# Designing a minibinder against ribosomal protein bS6

The target was small ribosomal subunit protein bS6 from Verrucomicrobiales.

Target sequence: MSRKYEGLIVLTTKSQEGSMDDLVTAISKDIESEGAKVEKIENMGRKDFAYTPRKINGAHYVTYTISGGPECITKIKAKLALNDSVYMNQFNRVA

Starting binder sequence: GPIPFDDADQNRFVDDSQRVVETSSASAAELRRQHRRRVEELARRISPEHYPALNVINVAFELALRRRAERQ

The predicted pose of the binder on its target:
Amino acid sequence: MSRKYEGLIVLTTKSQEGSMDDLVTAISKDIESEGAKVEKIENMGRKDFAYTPRKINGAHYVTYTISGGPECITKIKAKLALNDSVYMNQFNRVA
Amino acid sequence: GPIPFDDADQNRFVDDSQRVVETSSASAAELRRQHRRRVEELARRISPEHYPALNVINVAFELALRRRAERQ
């Protein structure tokens, strides 16, 4: 039974081997390599950190709406943990 | 002293926030006020090294509000 998730991915600006678009695409391929289908990508742009008052370093936020099983999420998160350009992630089931 | 805050804690906080947003009859403004209080209380209890998680929590909360608005 396929589930729908919304993955919030926080990207660092320090590890740029290409454009931000290339990074977004590479993450999409990583997600699909684990058996999930990417249905929607929304680049939310750079957001300033509300809880870093002295040195505000923002990050780029991208959401991926995906369909797949919960076992895919575990594998996707493991793959993202190895990506130096991914600072943090959060996946929530939305359907 | 500061309490620990790991990935599981982040997931739990976001899941709880999503559930409240999805099931509450409160207005979006009231939900934002309640959320701000929860996050501020957490921020007082955790080490600043965990503050990046608070930013993720805030964005995830707004995404939940957006999904709620799209269903209405």

All structures and outcomes below were predicted by computation, and none was tested experimentally.

## Binder helix 3 against the target's strands

The first step was Ala53Arg, in helix 3 of the binder, where the alanine only grazed the target's Met88. With Ala53Arg in place, the binder outperformed the starting design in the predictions and became the parent, the design on which further mutations were made. The arginine lay against Met88, and a salt bridge appeared between binder Asp7 and target Lys77. Its long side chain may have helped by covering the methionine while leaving its charged tip in water.

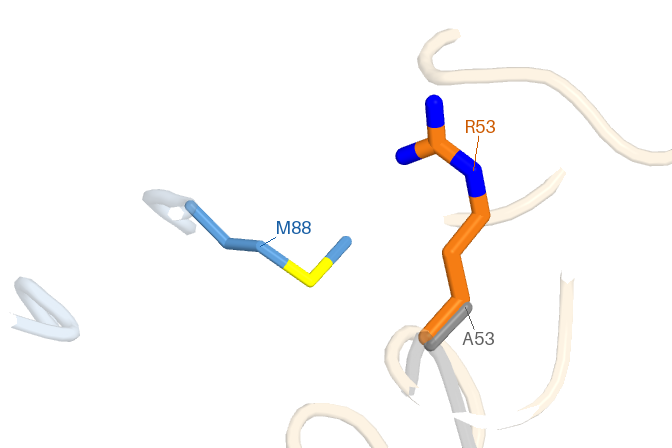
Ala53Arg beside the target's Met88, with the old side chain in gray, the new one in orange and target residues in blue. These views use one predicted model apiece and draw its polar contacts as dashes; only those that persist from model to model count as bonds in the text.

Arg53Lys then replaced the arginine resting on the target's Met88 with another positive residue. The predicted interaction with the target suffered, and arginine was kept. Lysine still reached Met88, but the bridge from binder Asp7 to target Lys77 disappeared. Charge and reach were apparently not enough, and arginine's broad, flat guanidinium group may have mattered.

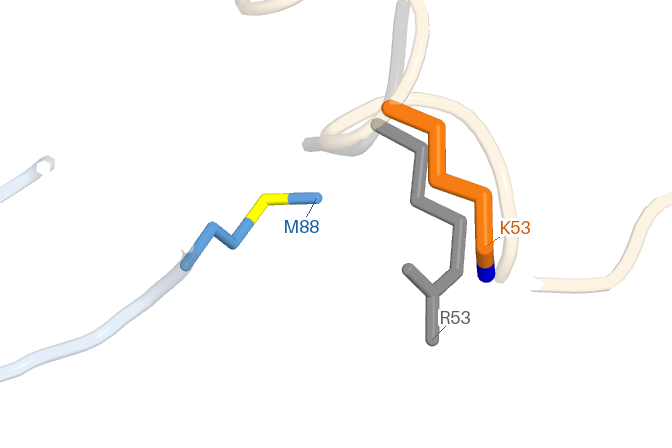
Arg53Lys with the target's Met88.

Ala60Ile enlarged a helix 3 residue that made only glancing contact with the target's Leu8 and Gln90. The modelled interface was plausibly less stable, so the mutation was dropped. Isoleucine pressed against both residues, but binder helix 1 lost several links: Asp7 to target Lys77, Gln10 to the backbone of target Asn89, and Val14 to target Gln90. The extra bulk probably shifted how the binder sat.

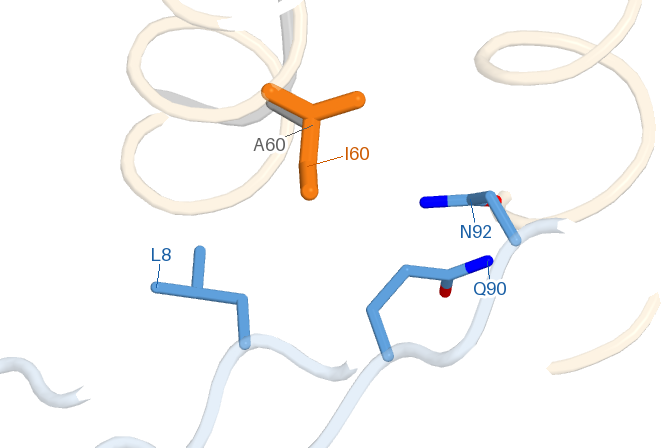
Ala60Ile with the target's Leu8, Gln90 and Asn92.

Val56Met changed a binder valine that sat against the target's Met88 and Gln90. The variant was predicted to lose affinity and was set aside. Methionine kept those neighbors and also reached the target's Leu8, Val10 and Asn89, while binder Gln10 lost its hydrogen bond to the Asn89 backbone. As at position 60, a larger hydrophobic residue seemed to gain packing at the expense of helix 1.

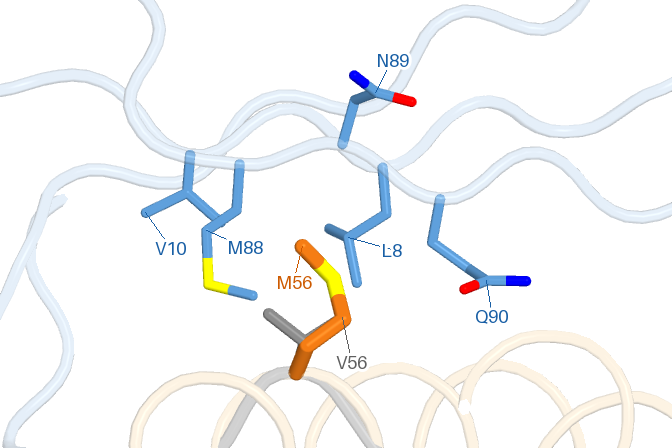
Val56Met among the target's Leu8, Val10, Met88, Asn89 and Gln90.

## Binder helix 1 beside the target's Gln90

Asn11Asp put a negative charge on a binder residue that hydrogen-bonded to the target's Gln90. Predicted affinity was reduced, and the parent stood. Aspartate kept that bond and formed a salt bridge with target Lys77, but binder Gln10 and Asp15 lost their hydrogen bonds to target Gln90 and Asn92, respectively. The new charge pair may have pulled the surrounding polar network out of alignment.

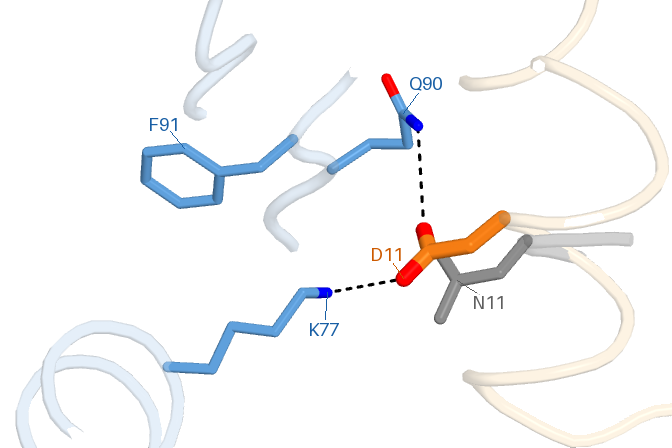
Asn11Asp with the target's Lys77, Gln90 and Phe91.

Asn11Gln lengthened the same asparagine, a partner of the target's Gln90, by one methylene group. This binder was predicted to outperform the parent and took its place. Glutamine held on to Gln90 and added a hydrogen bond to the backbone of target Phe91. The extra length probably let the neutral amide reach the strand's backbone without disturbing its neighbors.

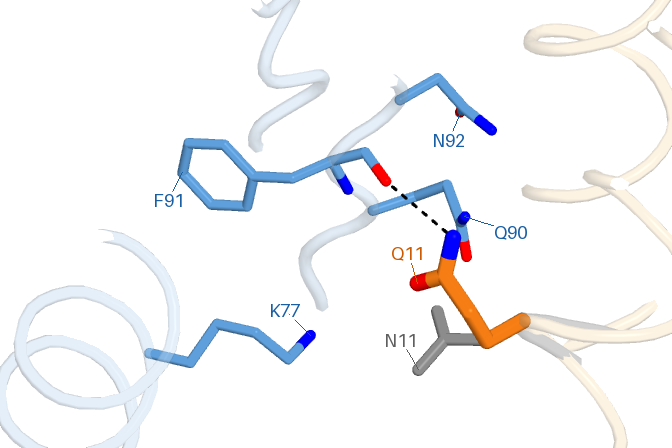
Asn11Gln with the target's Lys77, Gln90, Phe91 and Asn92.

## Around the target's Tyr87, Met88 and Gln90

Pro52Gly removed a proline ring, early in binder helix 3, that leaned on the target's Pro53, Tyr87 and Met88. The computed interaction benefited, and Gly52 was carried forward. Glycine scarcely met those residues, but the neighboring binder Tyr51 gained contact with target Thr52. Removing the side chain may have let this end of the helix settle against the target's loop.

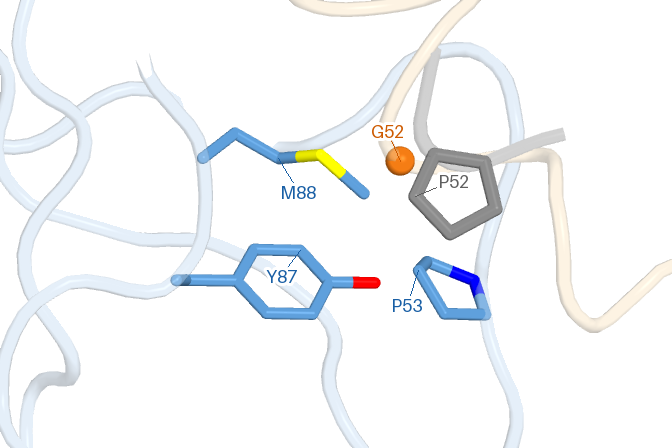
Pro52Gly with the target's Pro53, Tyr87 and Met88.

Gly52Lys placed a long side chain where glycine had only skimmed the target's Pro53, Tyr87 and Met88. The predicted interface was plausibly less stable, and glycine stayed. Lysine lay along Tyr87 and Met88, but binder Tyr51 parted from target Thr52, and binder Asp15 from target Asn92. Together with the proline result, this suggested that free space here was worth more than direct contact.

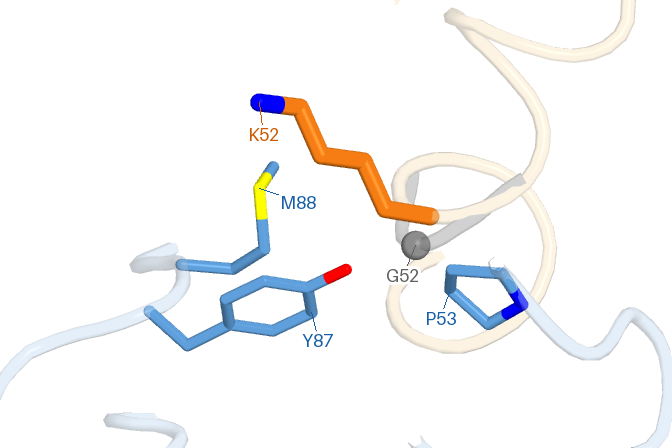
Gly52Lys with the target's Pro53, Tyr87 and Met88.

Arg53Leu exchanged the binder arginine covering the target's Met88 for a purely hydrophobic residue. The variant was predicted to lose a great deal of affinity and was discarded. Leucine also contacted Met88, yet binder Asp7 lost target Lys77 and binder Tyr51 lost target Thr52. Of the residues tried here, only arginine came with the Asp7 salt bridge, which suggested an indirect role in positioning the binder. The contacts did not explain the size of the drop.

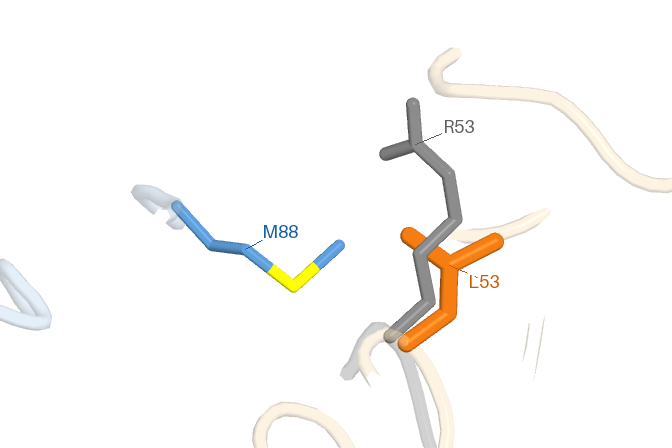
Arg53Leu with the target's Met88.

Gln11Phe, in binder helix 1, replaced the amide bonded to the target's Gln90 and Phe91 backbone with an aromatic ring. Expected affinity was reduced, so glutamine remained. The ring made little contact with the target and could form neither hydrogen bond. Binder Val56 also lost touch with target Gln90, and new contacts farther along helix 3 evidently did not compensate. The site appeared to favor a neutral polar group with enough reach.

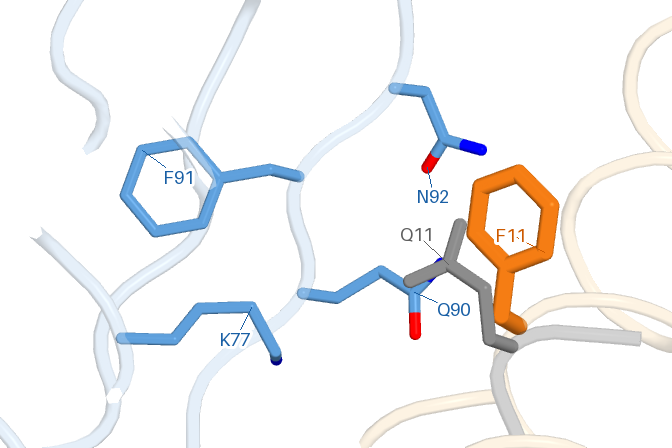
Gln11Phe with the target's Lys77, Gln90, Phe91 and Asn92.

## Along binder helix 3, from the target's loop to Val94

Arg71Lys altered a residue near the binder's C-terminus that just brushed the target's Val94. With lysine in place, the binder roughly matched the parent in the predictions, and the parent was retained. Lysine was just as loosely associated with Val94, so there was probably little to gain or lose.

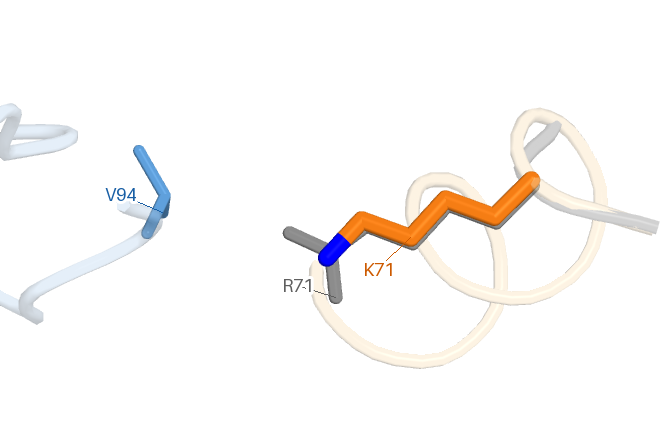
Arg71Lys near the target's Val94.

Leu54Ala trimmed a binder leucine that rested on the target's Tyr51. The predicted interaction was essentially unaffected, and the mutation was not adopted. Alanine still touched the tyrosine, suggesting that the rest of the leucine added little. The distant hydrogen bond from binder Asp15 to target Asn92 vanished at no evident cost, so its loss alone was unlikely to explain earlier declines.

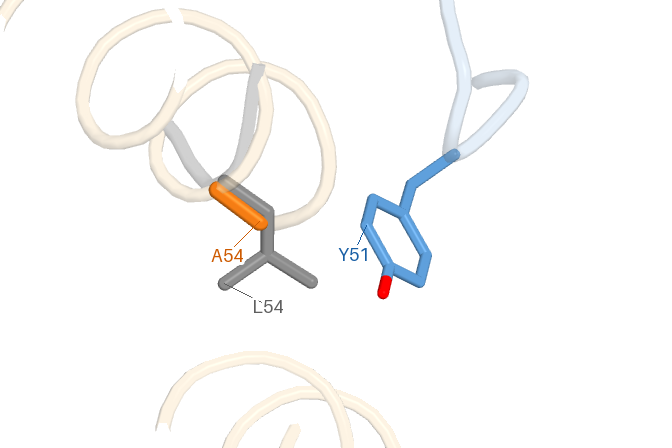
Leu54Ala against the target's Tyr51.

Pro48Ala changed a proline at the start of binder helix 3 that had only marginal contact with the target's Pro53. The modelled interface was plausibly as stable as before, and the parent was kept. Alanine was equally peripheral, and the ring's rigidity seemed dispensable here.

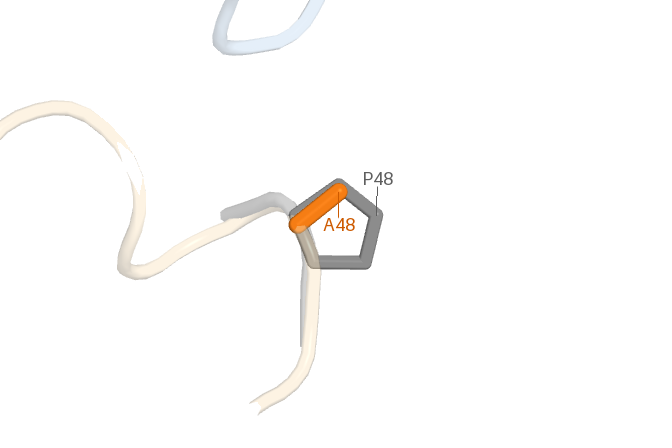
Pro48Ala, with no target residue close enough to be drawn.

Arg71Leu removed the charge from the binder residue that brushed the target's Val94. The variant was predicted to keep about the parent's affinity and was not taken forward. Leucine made no lasting contact with the target. With arginine, lysine and leucine faring alike, this position appeared to lie outside the working interface.

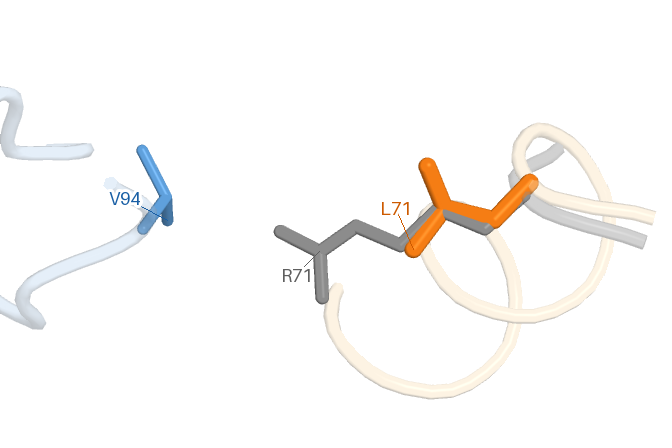
Arg71Leu near the target's Val94.

Asn55Asp charged a binder residue that nestled against the target's Phe49 and Tyr51 and hydrogen-bonded to the backbone of Ala50 and Tyr51. Predicted affinity was about unchanged, and asparagine stayed. Aspartate preserved these contacts and added hydrogen bonds to the backbone and side chain of target Thr52, which binder Tyr51 no longer touched. A carboxylate suits backbone NH groups, but the cost of shedding its water may have offset the gain.

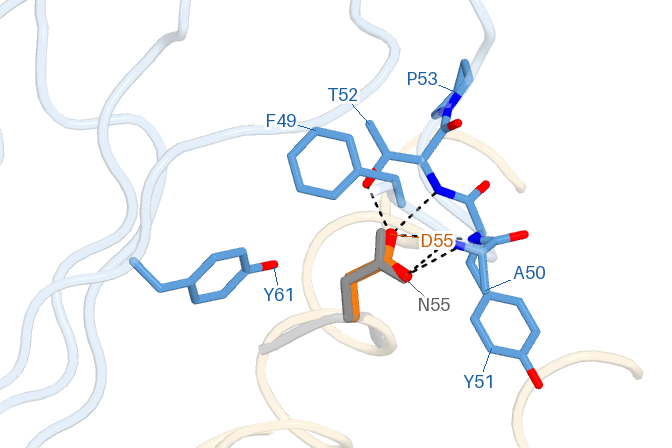
Asn55Asp with the target's Phe49, Ala50, Tyr51, Thr52, Pro53 and Tyr61.

Val59Trp greatly enlarged a binder residue seated among the target's Leu8, Met44 and Tyr61. This binder underperformed the parent by a wide predicted margin and was rejected. Tryptophan touched the target's Met44, Lys47 and Tyr61 but no longer Leu8. The ring was probably too large for the valine's seat and turned away from it.

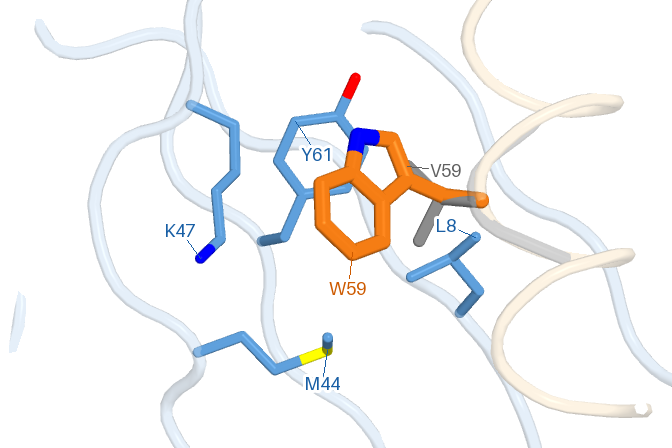
Val59Trp with the target's Leu8, Met44, Lys47 and Tyr61.

## What the target wants from a binder

The best design carried Asn11Gln/Pro52Gly/Ala53Arg. It was predicted to be far better than the starting binder, with a confidently modelled interface.

Final binder sequence: GPIPFDDADQQRFVDDSQRVVETSSASAAELRRQHRRRVEELARRISPEHYGRLNVINVAFELALRRRAERQ

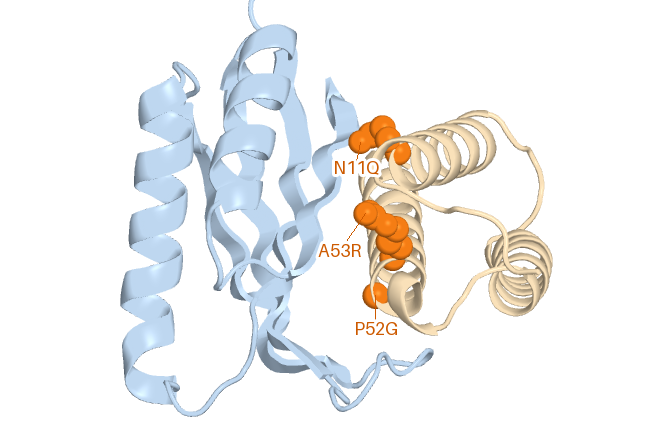
The final complex, with the target in pale blue, the binder in pale orange and side chains that differ from the start as orange spheres.

The predictions favored compact hydrophobic residues against the target's strands: binder Val56 on Met88 and Gln90, Val59 on Leu8, Met44 and Tyr61, and a small Ala60 alongside. Binder Leu63 extended this patch, while Arg66 and Arg67 paired with target Glu42 and Glu6, though these were never varied.

On binder helix 1, the predictions favored glutamine at position 11, bonding to target Gln90 and the Phe91 backbone. It belonged to a polar row with binder Asp7, Gln10, Asp15 and Gln18. Near the target's loop, they favored binder Gly52, Arg53 over target Met88, and either asparagine or aspartate at position 55 to bond with the loop backbone. Binder positions 48, 54 and 71 tolerated the substitutions tried.

The changes to avoid, by these predictions, were added bulk at binder positions 52, 56, 60 and especially 59, aspartate or phenylalanine at 11, and lysine or especially leucine at 53. Extra contact at a mutated residue often brought no benefit when contacts elsewhere were lost.